Target, thiopurine S-methyltransferase from Piscirickettsiaceae: MDAEFWHQMWERPQQGFHQPQPNDFLTRYWPSLNLNGNETVLVPLCGKSVDMNWLVQQGHSVLGVELSQKALDAFVSEHQLVSEPLEHAVFDGHQTAEMRLFCGDFFKLSEEDCRDVKAFYDRAALVALPSDMRQRYAVHLADICAENVTGLLVVMDYDQAAMSGPPFSVSDAEVEQLFSESFELQKIASATAERKGVEVTESVYVCQRKNR

Starting design, a 67-residue minibinder: MLTALEILASAREGGDWYEDPDEAISALLQYLFYMGVPEEVLEELDEAEDLEEFIEILERWAEEESQ

In silico complex, binder last:
Amino acid sequence: MDAEFWHQMWERPQQGFHQPQPNDFLTRYWPSLNLNGNETVLVPLCGKSVDMNWLVQQGHSVLGVELSQKALDAFVSEHQLVSEPLEHAVFDGHQTAEMRLFCGDFFKLSEEDCRDVKAFYDRAALVALPSDMRQRYAVHLADICAENVTGLLVVMDYDQAAMSGPPFSVSDAEVEQLFSESFELQKIASATAERKGVEVTESVYVCQRKNR
Amino acid sequence: MLTALEILASAREGGDWYEDPDEAISALLQYLFYMGVPEEVLEELDEAEDLEEFIEILERWAEEESQ
């Protein structure tokens, strides 16, 4: 076991030496959704991802959902956000001028909670889930998304026998199986690289919620 | 059920994709939650101060589940 990687999870870099950057697929392909630029964006299983900051910088409001209270607290602290406690019957969390950060189980997020959501960004959510939960996730995402909500989905495909995950391998065929009933899908990009000796193809989809 | 070391090894294989170690731990907690780890244990894991504490919590839960 590579203990150095895991020790880094509890250590923080020296301030000012290393900053996470927004994901390249997000920054390059977000314009493909043809949004107005002020829409509320759902970010499922958001962790402390700086991609939320990038989305706000584009003019969006963000609704993030994350199980880890520590991750959300760290996000707020590290970015020096001015926040108040989220007022909600089911979720704890943080609320800022541009973000609502829900701490809890994604599957408890309701259609009513998402009534102002016009887009979603999924880069680290679907691929974090066990196989049997990915179907349930896709159904739930479709249930809480109103008609014509659009989303950017980033997945990775690799020989699952070569790496165990998470993140898990989700092929083009699986994306179609999971989402095509509820979403119009367009694969707009892919890139192949080697990660730890394994060939990994990342793919980017634009998803548009169908009429119910 | 997987041992704590097997779970960590699995998550380690994907950690570089997240680019931030804290994102990797958040993904691991999501995975464990949906694999059936109770919310109380996840709260302990989320609050762990170092790797040794994290491993101890996960191993304790795995032993209790195997009895």

The site on the target combines nonpolar side chains, including Leu67, Phe107, Pro130 and Pro167, with polar loop residues such as Ser68 and Ser164 and the basic Lys48, Lys70 and Arg195. All structures and binding effects here are computed, not measured, and may be mistaken. Each trial mutates the template, the best binder so far; mutated residues belong to the binder, and the partners they touch to the target.

## Trial 1

E13I+Y18F+L51D alters Glu13 in helix 1, hydrogen-bonded to the target's Ser164 backbone; loop residue Tyr18, resting on Pro167; and Leu51 in helix 4, against Trp6, His7 and Trp10. The combination is predicted to be neutral. In a shifted pose, Ile13 meets Met163 and Arg195, Phe18 adds Ala124, and Asp51 keeps only Trp10. New packing may offset the losses.

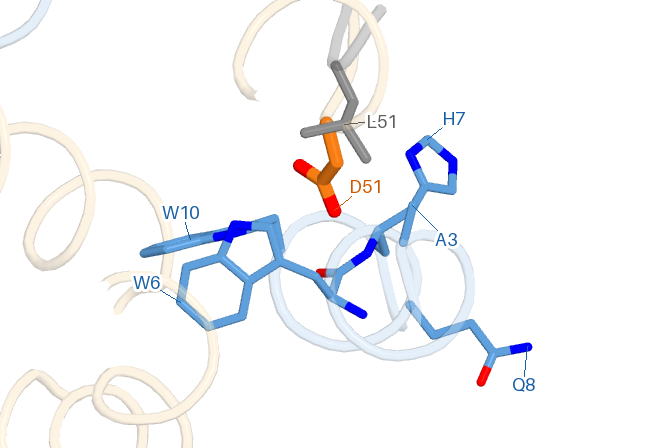
L51D beside target Trp6, His7 and Trp10, with the old side chain gray, the new orange and target residues blue. Only one of the repeated predictions is pictured each time, with dashes for its possible hydrogen bonds; only those that persist from model to model count as bonds in the text.

## Trial 2

In A11G+Q30M+D46E+F54Y, Ala11 starts against target Trp6 and Phe54 against Trp10. Gln30 in helix 2 touches Leu45 and Leu67 and hydrogen-bonds to Glu66, while Asp46 in helix 3 bonds to Ser68 and the Gln69 and Lys70 backbone. Predicted affinity is essentially unchanged. Gly11 only grazes the target, Met30 packs against Leu45 and Leu129, Glu46 loses Lys70, and Tyr54 keeps Trp10. The Glu66 bond appears dispensable.

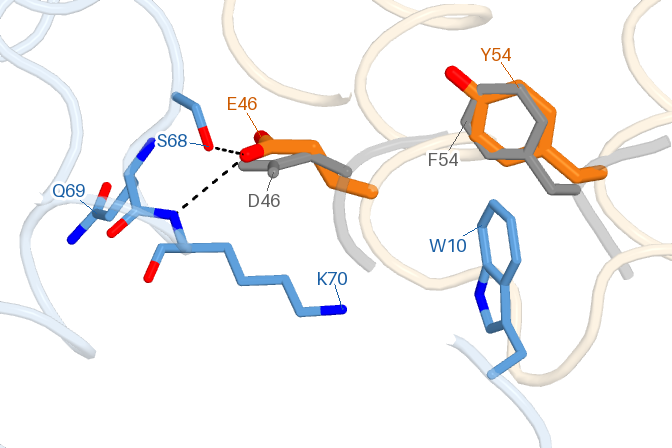
D46E and F54Y with target Trp10, Ser68, Gln69 and Lys70.

## Trial 3

L8F+D16E+F33L replaces Leu8, which touches target Met1 and Trp6; Asp16, salt-bridged to Lys196; and Phe33 in helix 2, against Leu67 and Asp105. The mutations are predicted to be harmless. Phe8 loses steady contact, but Glu16 keeps the bridge, Leu33 still covers Leu67, and binder Glu39 pairs with target Lys108. Conserving charge at 16 and nonpolar bulk at 33 may suffice.

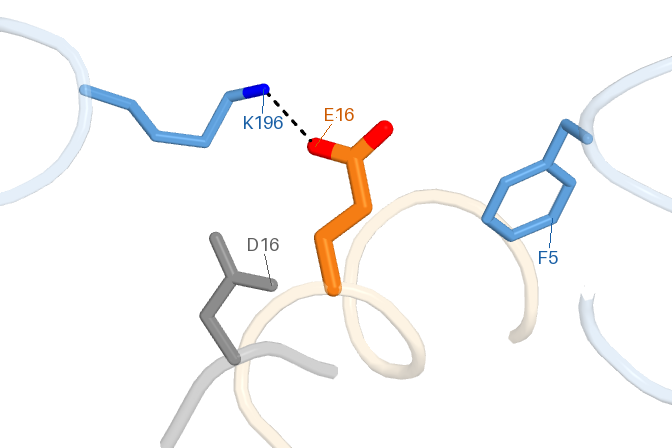
D16E with target Phe5 and Lys196.

## Trial 4

E13D+F33V+F54H shrinks the side chains facing target Ser164, Leu67 and Trp10, respectively. Predicted binding is weaker, and no reliable pose emerges. Valine may lack the reach that leucine retains at 33, though either other mutation could be responsible.

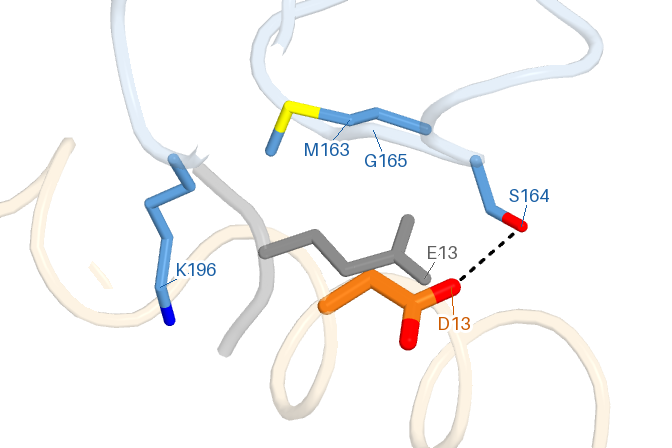
E13D near target Met163, Ser164 and Gly165.

## Trial 5

E13G+Y18K+E23D+L29F removes the side chains contacting target Ser164 and Pro167, and changes two in helix 2: Glu23, grazing Ser49 and Arg123, and Leu29, grazing Leu67 and Ser68. The set is predicted to be deleterious. The binder's placement becomes uncertain, so explanations are tentative: glycine can destabilize a helix, and lysine offers proline no aromatic face.

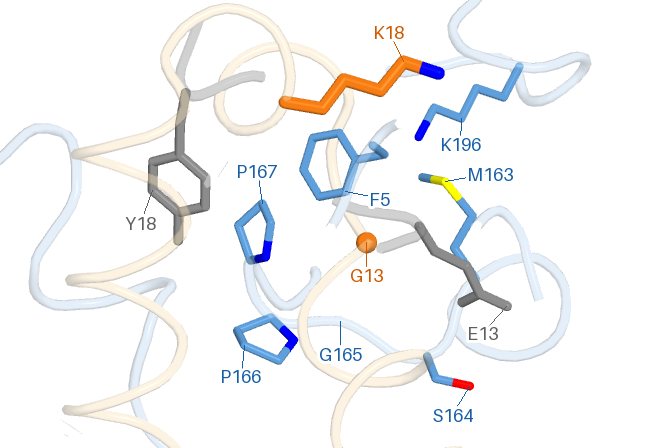
Y18K and E13G overlaid on the template's pose, near target Ser164, Pro166 and Pro167.

## Trial 6

E13R+E19M+F33A+Y34E again alters Glu13 and Phe33, along with Glu19, which brushes target His18. Tyr34 in helix 2 hydrogen-bonds to Asp105 and lies against Phe107, Leu129, Pro130 and Met133. Predicted affinity decreases, with no dependable pose. Losing both aromatic rings and bringing a carboxylate toward Asp105 is a plausible cause.

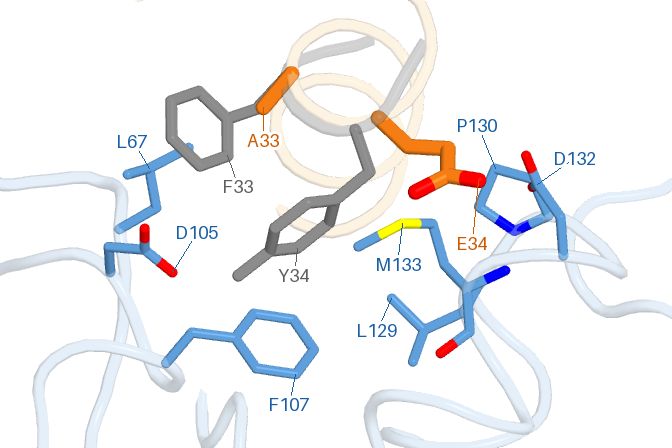
Y34E and F33A overlaid on the template's pose, with target Leu67, Asp105, Phe107 and Leu129.

## Trial 7

Y31W+M35E+E43R changes Tyr31 in helix 2, set against target Pro130, Pro166 and Phe168; Met35, also on Pro130; and Glu43 in helix 3, which has no steady partner. Predicted binding is much stronger, and this variant becomes the template.

Trp31 keeps the same partners, Glu35 barely reaches Pro130, and Arg43 stays free. As the pose shifts, binder Leu29 settles on Leu67, Ser10 bonds to Ser164 instead of Gly165, and Asp16 trades its Lys196 salt bridge for a backbone hydrogen bond. The broader indole may cover the prolines and phenylalanine better, although its contribution is not isolated.

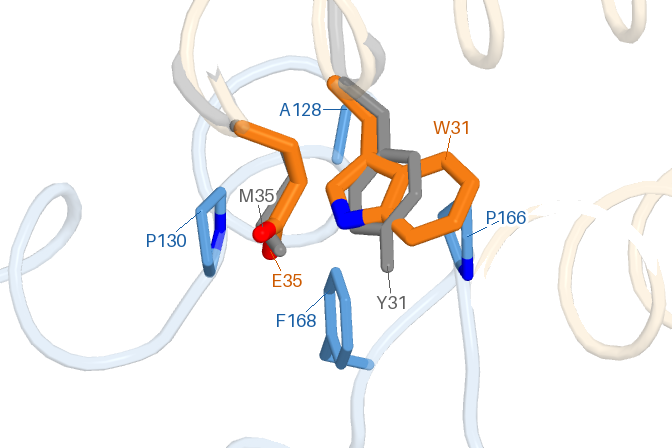
Y31W and M35E with target Pro130, Pro166 and Phe168.

## Trial 8

E23Q+D46L+E49Q removes three carboxylates. In this template Glu23 pairs with target Arg123, loop residue Glu49 pairs with Lys70, and Asp46 bonds to Ser68 and the Gln69 backbone. The change is predicted to be harmful. Both salt bridges vanish, Leu46 merely grazes Leu67, and binder Leu29 leaves Leu67. Leucine cannot accept the target loop's hydrogen bonds, which probably contributes.

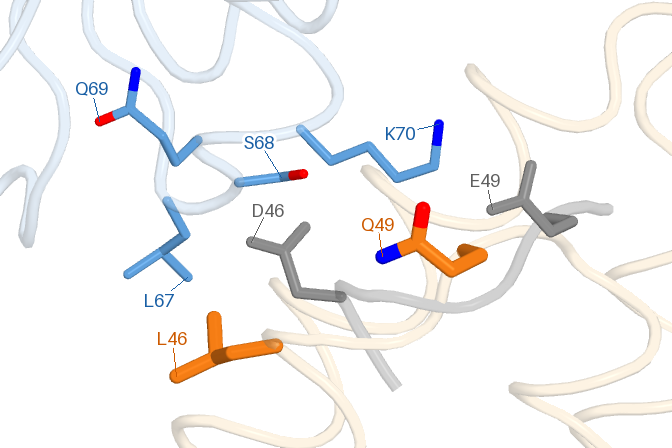
D46L and E49Q with target Leu67, Ser68, Gln69 and Lys70.

## Trial 9

E13W+D16W+E47Y puts aromatic rings in place of Glu13, now on target Met163 and bonded to Ser164; Asp16, bonded through its backbone to Lys196; and Glu47, skimming Lys70. Predicted affinity decreases sharply. Trp13 reaches a broad surface including Tyr158, Pro167 and Val198, Trp16 meets Met156 and Val200, and Tyr47 rests on Lys70. However, the pose shifts and binder Trp17 loses Met163 and Arg195, so the added bulk seems to displace a better arrangement.

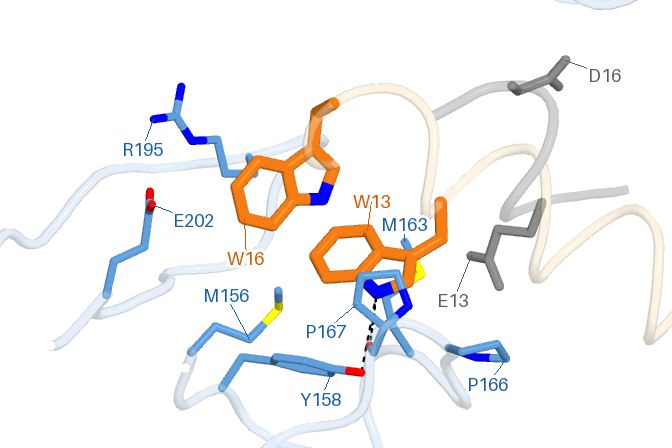
E13W and D16W with target Tyr158, Met163 and Arg195, the old binder overlaid on the new pose.

## Trial 10

G15A+D16E+I25A+E49D affects Gly15 and Ile25, neither in steady contact here, together with Asp16 at target Lys196 and Glu49 at Lys70. The combination is predicted to be beneficial and is carried forward as the template. Both alanines stay clear of the target, Glu16 keeps the backbone bond, and Asp49 gives up the salt bridge, while binder Asp46 gains a bond to the Lys70 backbone. These contacts hardly explain the gain; alanine and glutamate may stabilize helix 1.

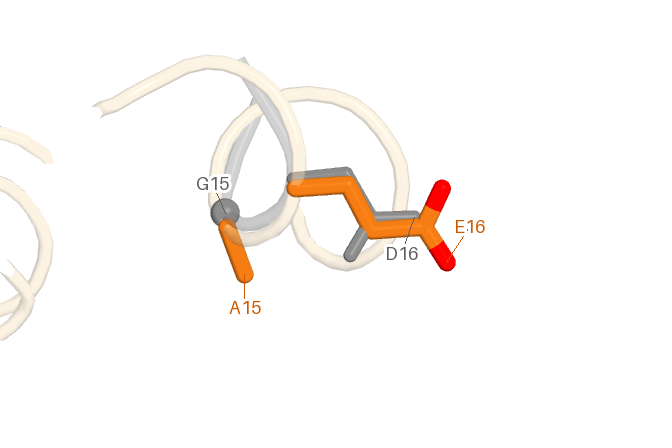
D16E and G15A, with no target residue near enough to draw.

## Trial 11

W17Y+E19Y+D22Q+S26Y changes Trp17 in helix 1, which packs against target Met163, Pro167 and Arg195; Glu19, now paired with Arg195; Asp22 in helix 2, paired with Lys48; and Ser26, skimming Gly47, Glu66 and Ala71. Predicted binding is far weaker. Tyr17 loses Pro167 and Arg195, Tyr19 barely contacts the target, Gln22 retains only a hydrogen bond to Lys48, and Tyr26 presses on Lys48 and Ala71. Lost indole packing, lost charge pairing and crowding could all contribute.

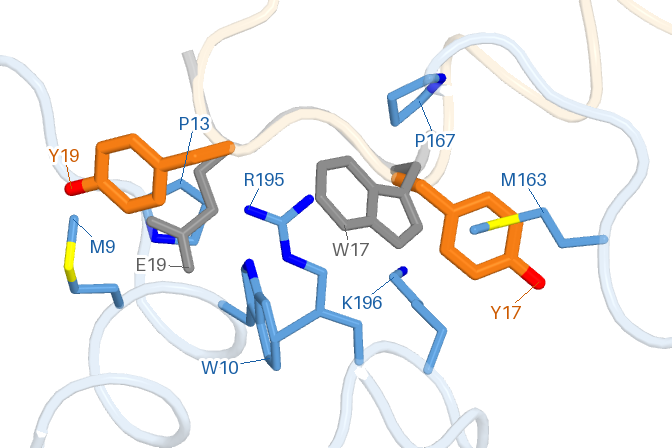
W17Y and E19Y with target Met163, Pro167 and Arg195.

## Trial 12

S10Q+E19H+D49W replaces Ser10, bonded to target Ser164; Glu19, the partner of Arg195; and Asp49, barely at Lys70. The effect is predicted to be neutral. Gln10 bonds to the Gly165 backbone, His19 packs against Trp10 and Arg195, and the Trp49 backbone bonds to Lys70, while binder Glu13 and Glu16 each lose a hydrogen bond. The Arg195 salt bridge thus looks replaceable.

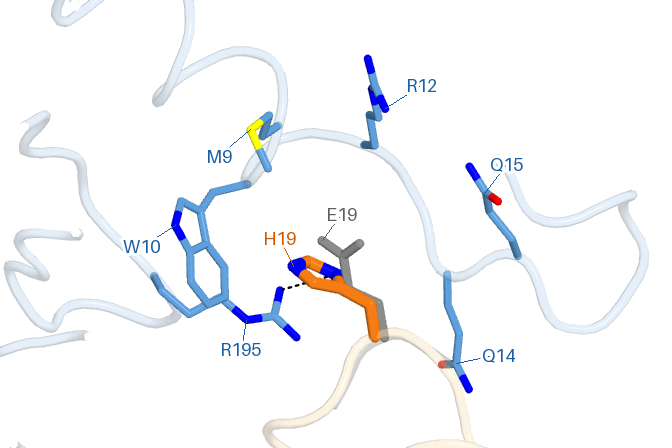
E19H with target Trp10, Gln14 and Arg195.

## Trial 13

E13D+S26T+E35D+D46E makes conservative substitutions at Glu13, on target Met163 and Ser164; Ser26, near Gly47; Glu35, near Pro130; and Asp46, on the Ser68–Lys70 loop. Together they are predicted to be deleterious. Asp13 and Glu46 lose their hydrogen bonds, Asp35 loses contact, and Thr26 packs against Gly47 and Glu66. Because Glu46 is tolerated in trial 2, its failure to bond here may reflect the different pose or the accompanying mutations.

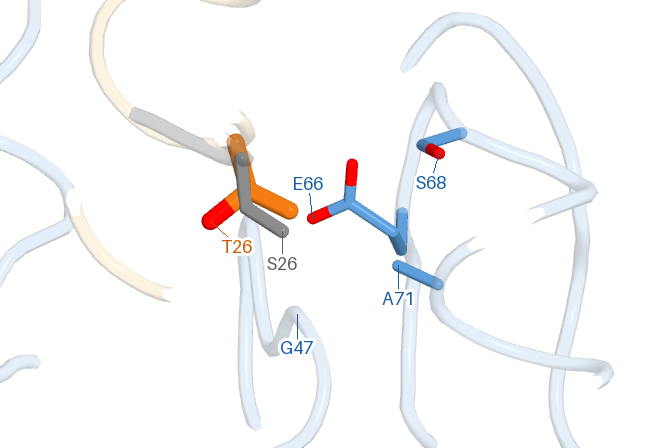
S26T with target Gly47, Glu66 and Ala71.

## Trial 14

E13Y+Y18Q+S26E+L29M alters Glu13 at target Ser164, Tyr18 on Pro166 and Pro167, Ser26 near Glu66, and Leu29 on Leu67 and Ser68. Predicted affinity decreases greatly, and the binder cannot be placed with confidence. Possible causes include removing the ring from the prolines and setting a negative charge beside Glu66.

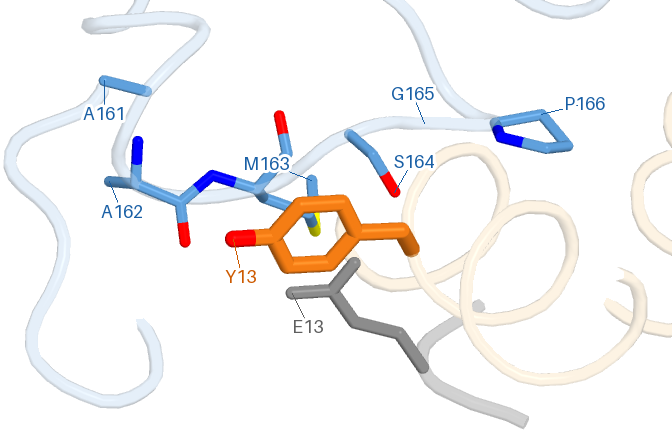
E13Y overlaid on the template's pose, near target Met163, Ser164 and Gly165.

## Trial 15

D22R+S26L+Q30R lies wholly in helix 2, where Asp22 pairs with target Lys48, Ser26 skims Gly47, and Gln30 packs against Leu45 and Leu67. The set is predicted to be very harmful. Arg22 now faces the like-charged Lys48 and Leu26 meets Ala71. Arg30 gains a Glu66 salt bridge and backbone bonds to Leu45 and Ala124, but binder Ser10, Glu23 and Leu29 lose their partners. Repulsion and extra bulk probably outweigh the new bonds.

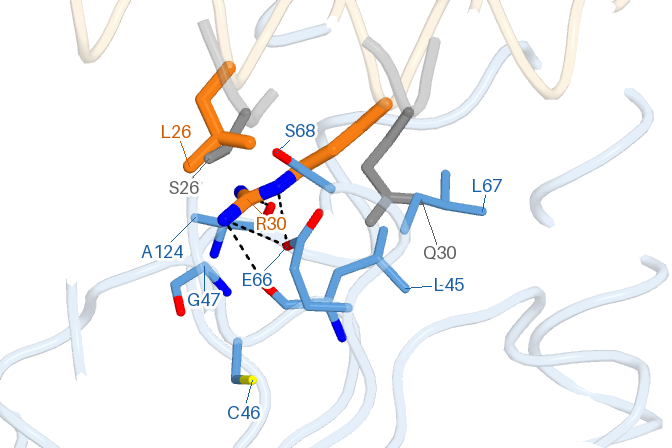
Q30R and S26L with target Leu45, Gly47, Glu66 and Ala124.

## What the target favors

The best design comes from trial 10 and carries G15A+D16E+I25A+Y31W+M35E+E43R+E49D. Its interface is modelled confidently, and its predicted binding is much stronger than at the start.

Final design: MLTALEILASAREGAEWYEDPDEAASALLQWLFYEGVPEEVLRELDEADDLEEFIEILERWAEEESQ

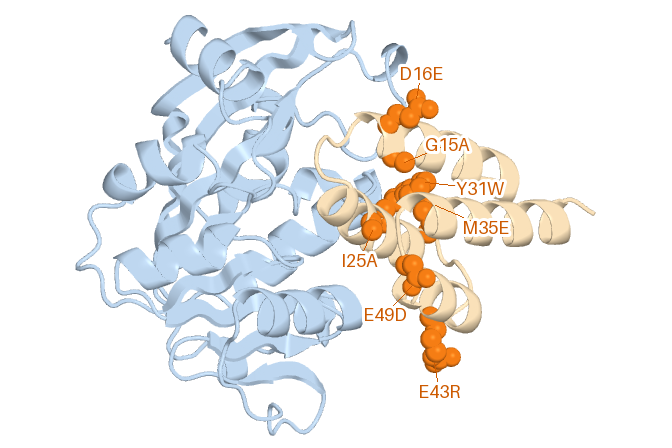
The final complex, with the target pale blue, the binder pale orange and side chains differing from the start as orange spheres.

With no mutation tested alone, individual preferences remain inferences. The predictions favor aromatic binder residues on the target's nonpolar surfaces: Trp17 on Met163, Pro167 and Arg195, a ring at 18 on Pro167, Trp31 on Pro130, Pro166 and Phe168, and Tyr34 on Phe107 and Leu129, its hydroxyl bonded to Asp105. Leucine at 29 and phenylalanine or leucine at 33 suit target Leu67, while position 30 accepts glutamine or methionine.

Around this core, they favor binder Asp22 opposite Lys48, Glu23 opposite Arg123, Asp46 on the Ser68–Lys70 loop and Glu13 at Ser164, although Ile13 is tolerated in the starting design. Salt bridges from positions 16, 19 and 49 appear optional. The changes to avoid are those that accompany weaker predicted binding: enlarging Ser26, removing the ring at 18, removing or reversing the charge at 22, cutting 33 down to valine or alanine, and placing bulky aromatics at 13, even when they add contacts.